Researcher: One residue stands out at this site: a phenylalanine on a strand of the target, with arginines and glutamates around it. The target is a single-stranded DNA-binding protein from Actinomycetes, perhaps one domain of it, and the binder is a nanobody. Here are the sequences I start from.

Target: MSTSEHAAAPPSALGDNDDCNAIALRGRLSGEVEFREIPSGSTVAVWRLVVRRTTRDLNSSVTVDTIDCESFSKQVMRSAGRWSDGDRVEVEGALRRRFWQTPAGARSRYVVDVRAARKGAVRRET

Starting binder: QVQLQESGGGLVQPGGSLRLSCAASGFTSSIKAMRWYRQAPGEEREFVAFISREVDLTNYADSVKGRFTISRDNGKNTLYLQMNSLKPEDTAVYFCVAIIGMDDKSWGQGTQVTVSS

Predicted starting complex, target first:
């Protein structure tokens, strides 16, 4: 084995030319999870996750970000069905820009397409 | 408006079974999911079970998994909770909840379940 090739970071070659789109968030659920049927007949879960900004990120009076989340994953939707307003939730997925047409033209929004999610062990009232 | 009415509570011995019902009325087509919660004296309200409207997607609290089954009646706007192998720890007021949207839900008034010898 050549020492020049196996530099202990063996997967560095995995993504040298790959685009990356990876989102990880931990925050609190704001409101309830809503389950919607879309025209294709599939179900999607949608929710809002409130994430506190760190002091290094504060350049305004805004202290939190409210992030739109959705998932088409049955496993994620099953987990989300038990979440309640205020629960601590951890999500992983990708950032997506969704488009649709209106009479006034094309519209878009950003959403996290959640592929994995966990409910936190500690629930706080504050 | 959605109104919910629970029924089927009562006194049962440990190991016994009960079936709770939750009848929904009003604008029931607006309901997206339904849940059961429970609250024991001196405790905070806790999640028990969930079912989505459009598919039979379900979830349960760990404490009831394998013993409780949530279901619904296809044309009658009725939610059920089948509770088997009941334990004294299941004693609580059980509430039905309809989820209409992220900021919109309706609660029933609750039905008492008491598991005691």
């Amino acid at each position: 084995m050549s020492t020049s090739e196996h530099a202990a970071a063996p997967p560095s070659a995995l993504g040298d030319n790959d685009d990356c789109n990876a989102i990880a968030l931990r925050g609190r659920l704001s409101g309830e999870v809503e389950f919607r049927e879309i025209p294709s007949g599939s179900t999607v879960a949608v929710w809002r996750l409130v994430v506190r900004r760190t002091t290094r990120d504060l350049n305004s009076s805004v202290t939190v970000d409210t992030i739109d989340c959705e998932s088409f994953s049955k496993q994620v939707m099953r987990s989300a069905g038990r979440w309640s307003d205020g629960d601590r939730v951890e999500v992983e997925g990708a950032l997506r820009r969704r488009f649709w047409q209106t009479p006034a033209g094309a519209r878009s929004r950003y959403v996290v397409d959640v592929r994995a999610a966990r409910k936190g062990a500690v629930r706080r009232e504050t | 408006q959605v109104q919910l009415q629970e029924s089927g509570g009562g006194l049962v011995q440990p190991g016994g079974s009960l079936r709770l019902s939750c009848a929904a009325s009003g604008f029931t087509s607006s309901i997206k999911a339904m849940r059961w919660y429970r609250q024991a004296p001196g405790e905070e309200r806790e999640f028990v079970a969930f079912i989505s409207r459009e598919v039979d997607l379900t979830n349960y609290a760990d404490s009831v998994k394998g013993r409780f089954t949530i279901s619904r009646d296809n044309g009658k706007n009725t939610l059920y909770l089948q509770m088997n192998s009941l334990k004294p720890e299941d004693t609580a007021v059980y509430f039905c909840v309809a989820i209409i949207g992220m900021d919109d839900k309706s609660w029933g008034q609750g039905t008492q379940v008491t598991v005691s010898s």

Modeller: That phenylalanine is the target's Phe35. Numbering here simply runs along each chain. Every structure and every binding outcome we discuss is computed, not measured, so whether any of these designs really binds is unknown.

Researcher: How would binding be expected to shift if the binder took on Ser52 to Ile in CDR2 and Ile100 to Tyr in CDR3? Ser52 makes only marginal contact with the target's Phe35, and Ile100 has no steady partner.

Modeller: It would probably strengthen, so both edits are carried forward. Ile52 now lies against Phe35, while Tyr100 only grazes the target's Glu34. A greasy side chain plausibly suits Phe35 better than a small polar one, but the two edits come together and can't be separated.

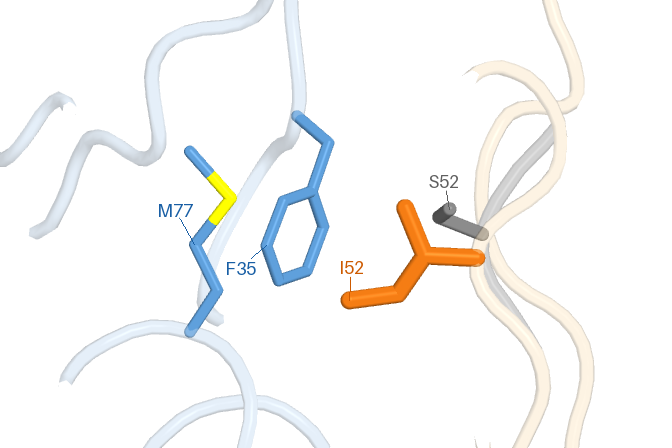
Ser52 to Ile, with the old side chain in gray, the new one in orange, and the target's Phe35 and Met77 in blue. These views use one predicted model apiece and draw its polar contacts as dashes; a bond that most other predictions lack is treated as absent in the text.

Researcher: Tag the Ala33 to Ser mutant better, worse or tie. Ala33, in CDR1, rests on the target's Phe35.

Modeller: A predicted tie, so Ala33 stays. Ser33 keeps the same contact with Phe35. The two side chains are both small, which probably explains the small effect.

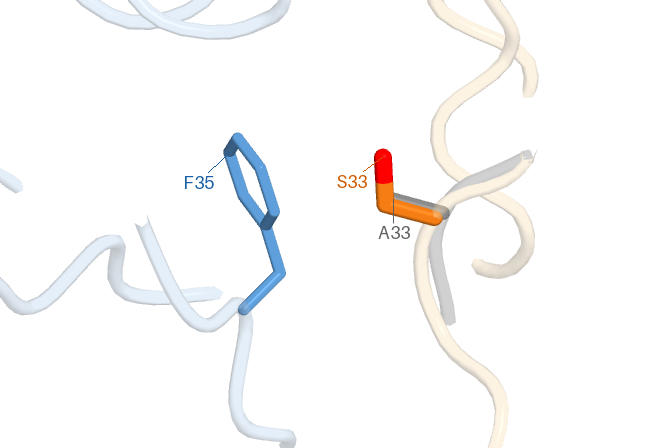
Ala33 to Ser beside the target's Phe35.

Researcher: Is the mutant with Arg35 to Gln and Phe50 to Asn predicted to bind less well than the running best? Arg35, in CDR1, uses its side chain to hydrogen-bond the backbone of the target's Gly81 and Trp83, and lies along Arg82. Phe50, in CDR2, covers Arg78, Gly81 and Arg82.

Modeller: Yes, far less well by prediction, and the running best stands. The model finds no reliable pose, so there are no new contacts to read. The pair gives up a long charged side chain and a large aromatic one, and either loss could matter.

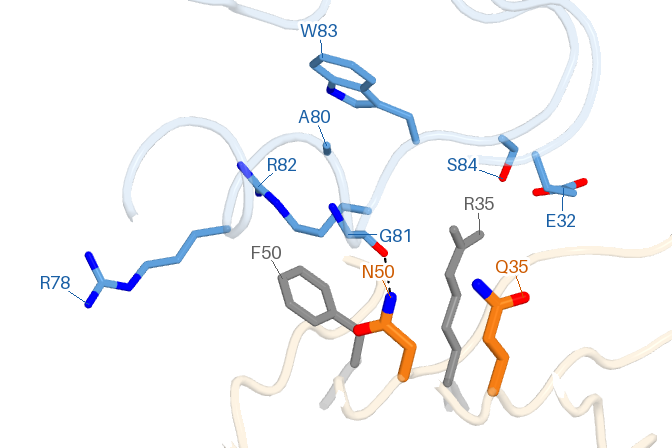
Arg35 to Gln and Phe50 to Asn, with the target's Glu32, Arg78, Ala80, Gly81, Arg82, Trp83 and Ser84.

Researcher: Consider Ile52 to Asn with Leu57 to Val, both in CDR2. Is the pair predicted to raise, lower or preserve binding? Ile52 sits on the target's Phe35, and Leu57 on Met77 and Arg78.

Modeller: It is predicted to lower it sharply, so neither edit is kept. Asn52 has only a faint contact with Phe35. Val57 moves onto Phe35 as the whole pose shifts, and the binder's Lys32, Ala33 and Arg35 lose contacts. Polar Asn is probably a poor match for an aromatic ring, though Val57 may share the blame.

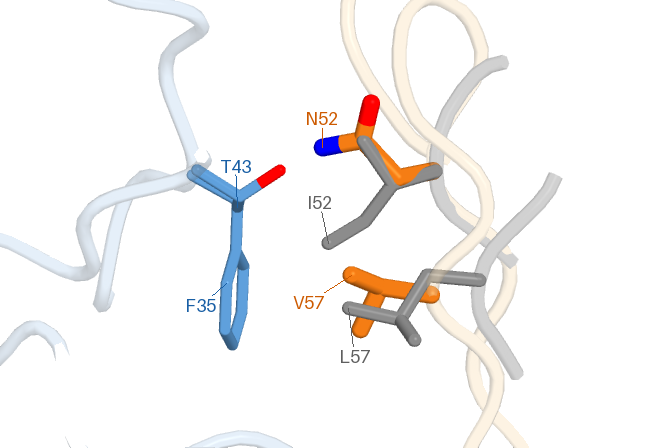
Leu57 to Val and Ile52 to Asn, the old binder laid onto the new pose, with the target's Phe35 and Thr43.

Researcher: Would ordering Asn59 to Glu with Ile99 to Asn be expected to give me a better binder than I have now? Asn59, in CDR2, hydrogen-bonds the backbone of the target's Arg78 through its side chain and lies against that residue. Ile99, in CDR3, rests on Glu32.

Modeller: No, a much worse binder is expected, and the running best is unchanged. No trustworthy pose emerges. An acid near arginines looks reasonable on charge alone, so the contacts don't explain the predicted drop, nor say which edit causes it.

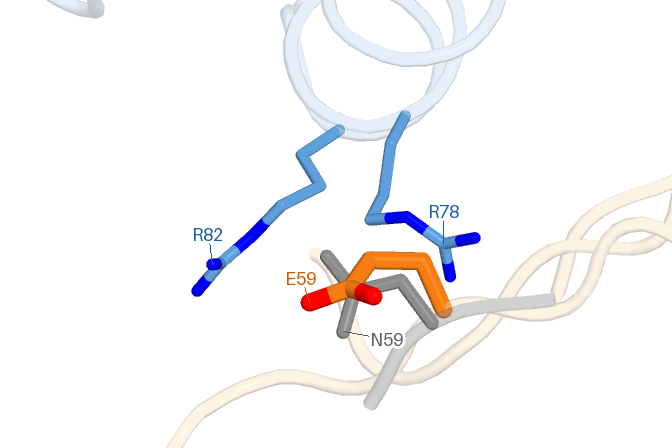
Asn59 to Glu, with the target's Arg78 and Arg82.

Researcher: Estimate whether Arg35 to Asn plus Gly101 to Phe improves, impairs or maintains predicted binding. Arg35 still holds the backbone of Gly81 and Trp83 and lies along Arg82. Gly101, in CDR3, comes only lightly near the target's Glu32 and Glu34.

Modeller: Likely impairs it, and severely, so both edits are dropped. The predicted complex is too uncertain to show contacts. Asn is much shorter than Arg and carries no charge, while Phe adds bulk where there was none; either could be the cause.

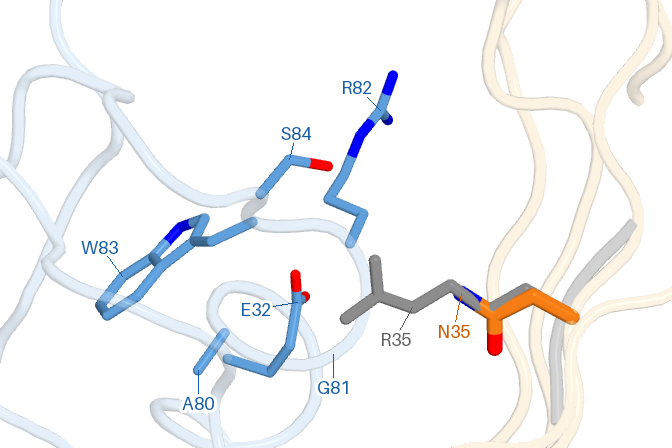
Arg35 to Asn, the variant laid onto the earlier design's pose, with the target's Glu32, Ala80, Gly81, Arg82, Trp83 and Ser84.

Researcher: How would binding be expected to shift with Ile52 to Gln and Asn59 to His? Ile52 covers the target's Phe35; Asn59 bonds to the backbone of Arg78 and lies against that residue.

Modeller: It would likely weaken a great deal, so the running best stays. Gln52 still touches Phe35 and even hydrogen-bonds its backbone, and His59 reaches Arg78 and Gly81. But the pose shifts: Lys32 and Ala33 leave Phe35, and Arg35 loses its bond to Gly81. Gln's polarity may suit the ring poorly, despite the added bond.

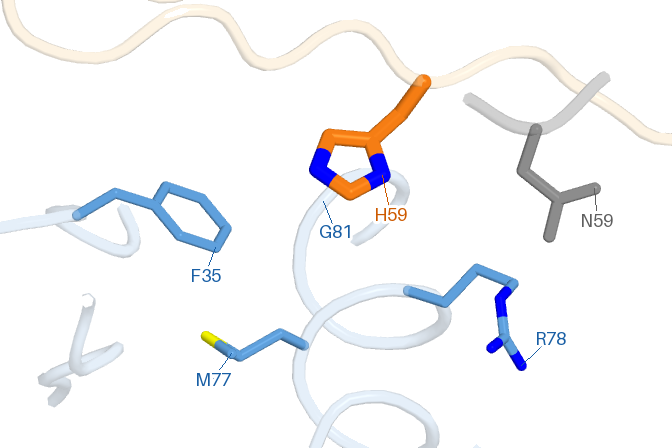
Asn59 to His, with the target's Phe35, Met77, Arg78 and Gly81.

Researcher: Tag the mutant with Ile52 to Ser and Val55 to Ile better, worse or tie. Ile52 rests on the target's Phe35, and Val55, also in CDR2, on Thr43 and Lys74.

Modeller: Worse, by a wide predicted margin; neither edit is carried forward. Ser52 has no steady contact, and Ile55 keeps Thr43 but not Lys74. Losing greasy surface at 52 is a likely contributor, though Ile55 is not cleared.

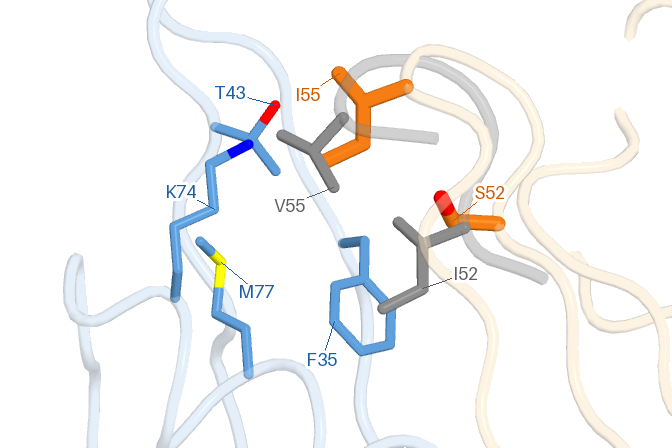
Val55 to Ile and Ile52 to Ser, with the target's Phe35, Thr43, Lys74 and Met77.

Researcher: Is the mutant with Lys32 to Thr and Phe50 to Tyr predicted to bind less well than the running best? Lys32, in CDR1, lies against the target's Phe35. Phe50 covers Arg78, Gly81 and Arg82.

Modeller: Yes, far less well in the predictions, so both residues stay as they were. The pose is unreliable. Tyr is close to Phe in size but adds a polar hydroxyl, and Thr is shorter than Lys and uncharged. Nothing here tells us which matters more.

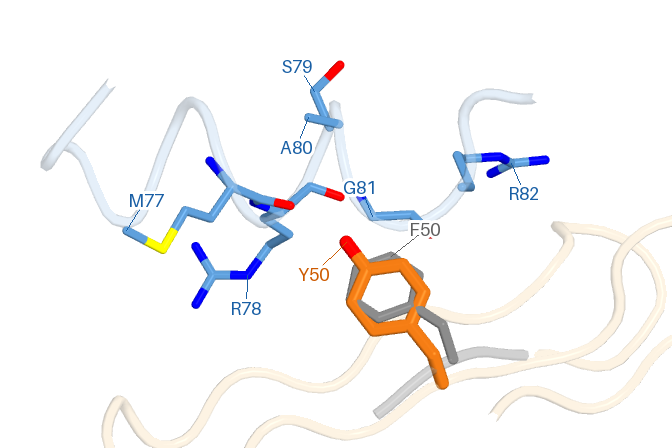
Phe50 to Tyr, the variant laid onto the earlier design's pose, with the target's Met77, Arg78, Ser79, Ala80, Gly81 and Arg82.

Researcher: Consider Ile52 to Val with Asn59 to Gly. Is it predicted to raise, lower or preserve binding? Ile52 sits on the target's Phe35, and Asn59 bonds to Arg78's backbone.

Modeller: It is predicted to preserve it, and the running best is kept. Val52 still covers Phe35, as another greasy side chain should. Gly59 has no steady contact, and Lys32 and Ala33 leave Phe35, while the binder's Asp62 gains a salt bridge with Arg82. The contacts alone don't show why these losses cost so little.

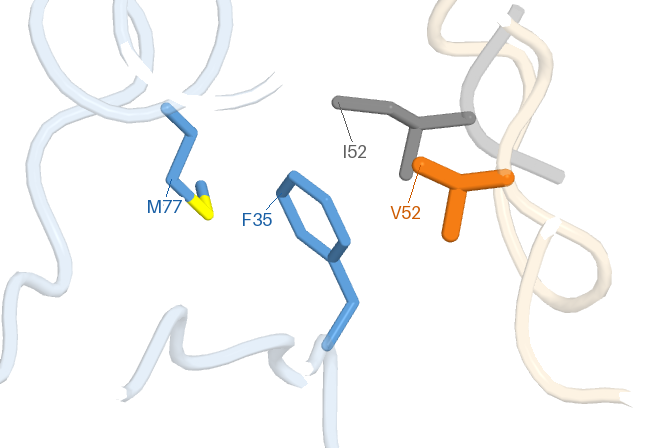
Ile52 to Val, with the target's Phe35 and Met77.

Researcher: Would ordering Phe50 to Asn with Gly101 to Tyr be expected to give me a better binder? Phe50 spans Arg78, Gly81 and Arg82 on the target, and Gly101 only skims Glu32 and Glu34.

Modeller: No, a much worse binder is predicted, so nothing changes. Again no dependable pose comes out. Asn is smaller and more polar than Phe, and Tyr is far bulkier than Gly; the result doesn't separate them.

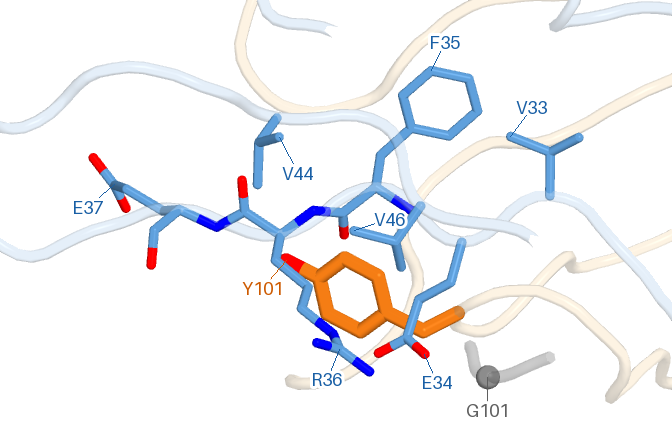
Gly101 to Tyr, the variant laid onto the earlier design's pose, with the target's Val33, Glu34, Phe35, Arg36, Glu37, Val44 and Val46.

Researcher: Estimate the effect of Ile52 to Phe plus Gly101 to Lys on predicted binding. Ile52 rests on the target's Phe35, and Gly101 lies loosely by Glu32 and Glu34.

Modeller: Likely impairs it badly, so the running best holds. The model can't place this mutant with confidence. Phe may simply be too large at 52. Lys101 would seem to suit two glutamates by charge, so size may count against it too.

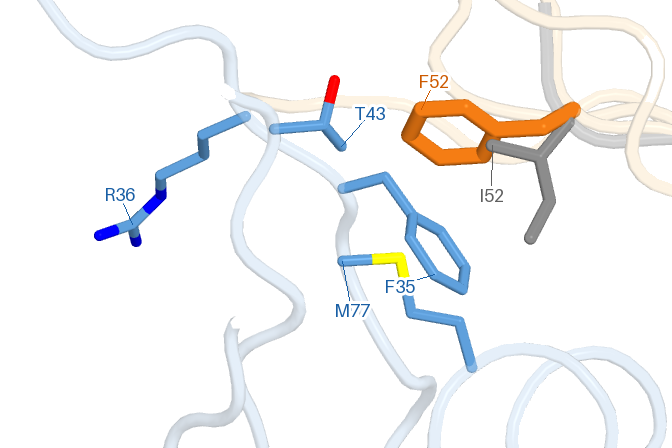
Ile52 to Phe, the variant laid onto the earlier design's pose, with the target's Phe35, Arg36, Thr43 and Met77.

Researcher: How would binding be expected to shift with Ala33 to Leu and Ile52 to Arg? Both old residues touch the target's Phe35.

Modeller: It would likely weaken strongly, and neither edit is kept. Yet Leu33 touches Phe35 and Gly81, and Arg52 reaches Phe35 and hydrogen-bonds Thr43. Against that, Lys32 leaves Phe35, Arg35 leaves Arg82 and Val55 leaves Lys74. A long charged side chain at 52 may disturb its neighbours, but the contacts don't settle it.

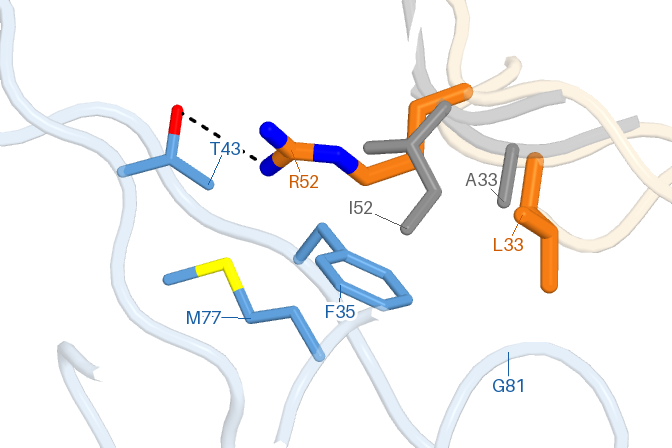
Ile52 to Arg and Ala33 to Leu, with the target's Phe35, Thr43, Met77 and Gly81.

Researcher: Tag the Glu54 to Asp mutant better, worse or tie. Glu54, in CDR2, sits near the target's Glu37, acid beside acid.

Modeller: Better, by prediction, and Asp54 is carried forward. The like charges remain close, but Lys32 now also touches the target's Arg36 and Glu37, while Val55 loses Lys74. The shorter acid may leave more room, though the contacts explain the predicted gain only partly.

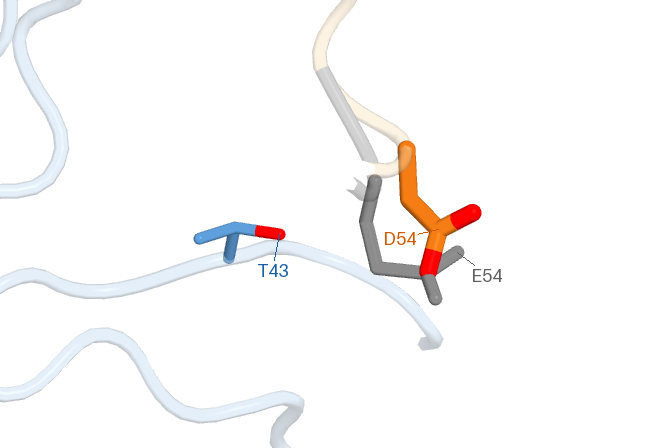
Glu54 to Asp, with the target's Thr43.

Researcher: Is the mutant with Ala33 to Met and Asn59 to Asp predicted to bind less well than the running best? Ala33 touches the target's Phe35, and Asn59 now just lies against Arg78.

Modeller: No, it is predicted to bind better, and both edits join the running best. Met33 covers Phe35 and Gly81. Asp59 keeps Arg78 and adds a salt bridge with Arg82. More greasy surface and an acid facing an arginine both make sense, but their shares are unknown.

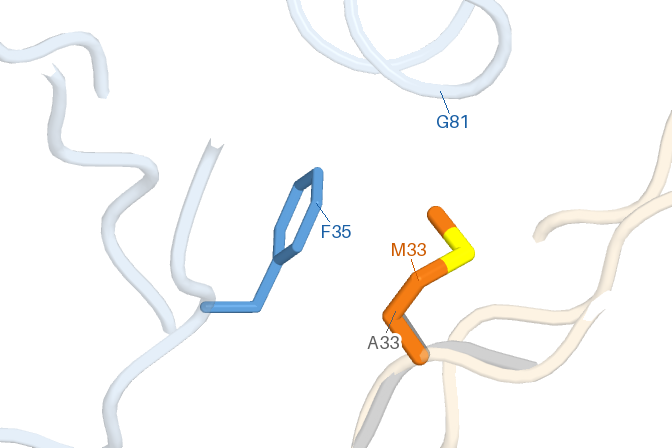
Ala33 to Met, with the target's Phe35 and Gly81.

Researcher: Consider Arg35 to Tyr with Phe50 to Leu. Is it predicted to raise, lower or preserve binding? Arg35 holds the backbone of Gly81 and Trp83, bonds to Ser84 and lies along Arg82; Phe50 covers Arg78, Gly81 and Arg82.

Modeller: It is predicted to lower it drastically, so both old residues remain. No firm pose results. Tyr lacks Arg's charge, and Leu lacks Phe's aromatic ring; either change could be to blame.

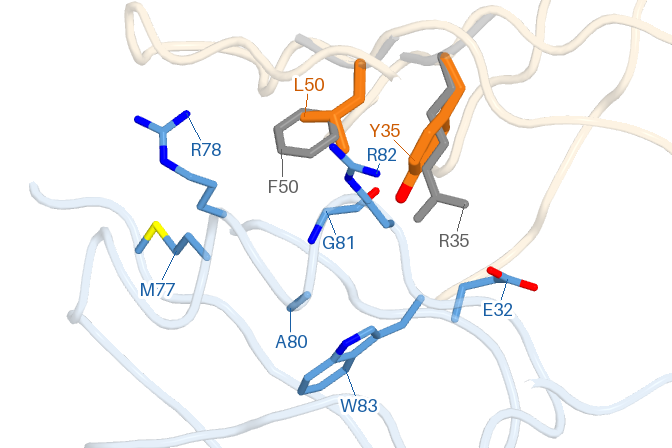
Arg35 to Tyr and Phe50 to Leu, the variant laid onto the earlier design's pose, with the target's Glu32, Met77, Arg78, Ala80, Gly81, Arg82 and Trp83.

Researcher: Would ordering Leu57 to Ile alone be expected to give me a better binder? Leu57 lies against the target's Met77 and Arg78.

Modeller: No, an equivalent binder is expected, so Leu57 stays. Ile57 keeps both contacts and adds Lys74, while Val55 loses its backbone hydrogen bond to Lys74. The two side chains are alike in size and greasiness, which fits a tie.

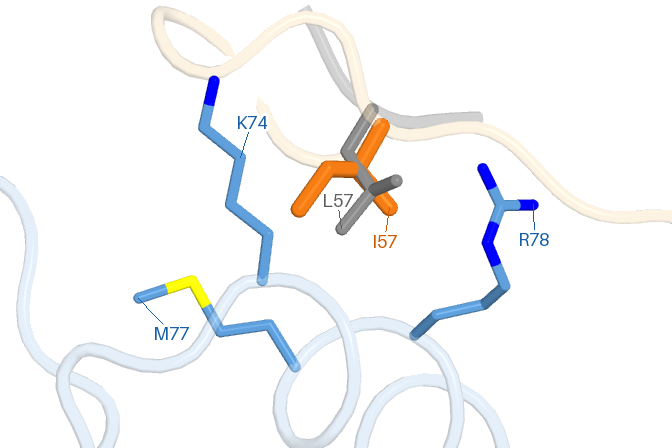
Leu57 to Ile, with the target's Lys74, Met77 and Arg78.

Researcher: Estimate whether the same Leu57 to Ile edit, combined with Lys105 to Arg, improves, impairs or maintains predicted binding. Leu57 touches Met77 and Arg78, and Lys105, in CDR3, forms a salt bridge with the target's Glu32.

Modeller: Likely maintains it, so the running best is unchanged. Ile57 behaves as before, and Arg105 keeps the salt bridge. One positive side chain replaces another, so little change is reasonable.

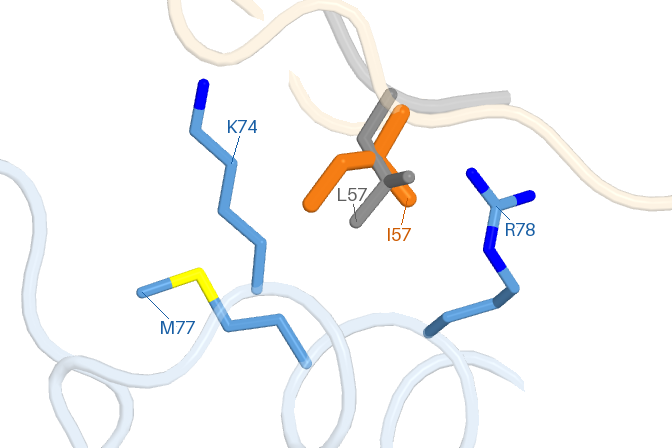
Leu57 to Ile in the mutant that also carries Lys105 to Arg, with the target's Lys74, Met77 and Arg78.

Researcher: Which design comes out on top, and what does this target want?

Modeller: The best is the start plus Ser52 to Ile, Ile100 to Tyr, Glu54 to Asp, Ala33 to Met and Asn59 to Asp. It is predicted to bind far better than the start.

Final binder: QVQLQESGGGLVQPGGSLRLSCAASGFTSSIKMMRWYRQAPGEEREFVAFIIRDVDLTDYADSVKGRFTISRDNGKNTLYLQMNSLKPEDTAVYFCVAIYGMDDKSWGQGTQVTVSS

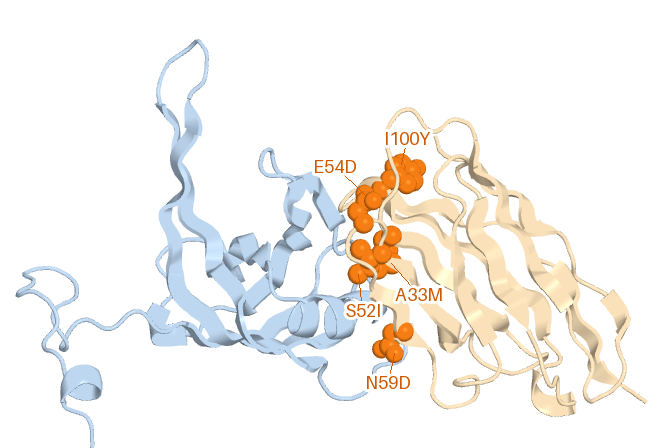
The whole final complex, target in pale blue and binder in pale orange, with the side chains that differ from the start shown as orange spheres.

Modeller: For the target's Phe35, the predictions favor a mid-sized greasy residue at binder position 52. Ile and Val do well there, while Asn, Gln, Ser, Phe and Arg all appear in mutants predicted to be much weaker, though always beside a second edit. Position 33 tolerates Ala or Ser, and Met appears in a predicted gain; Leu appears only in a predicted failure shared with Arg52.

For the stretch from Arg78 to Ser84, they favor keeping Arg35 and Phe50. Every mutant that changes either one is predicted to fall far behind, but none changes one of them alone. At 59, Asp pairs with Arg82 and comes with a predicted gain. Glu comes with a large predicted loss, so an acid is not enough by itself.

At 57, Leu and Ile look interchangeable in the predictions. At 105, a positive side chain suits Glu32. At 54, Asp is favored over Glu, the only predicted gain that comes from a single edit. Gly101 is best left alone, since Phe, Tyr and Lys there all come with large predicted losses, again in pairs. The binder's Asp103, which forms a salt bridge with Arg48, and Met102, which lies against Val46, Trp47 and Arg48, are never varied, so their importance is only suggested by their contacts.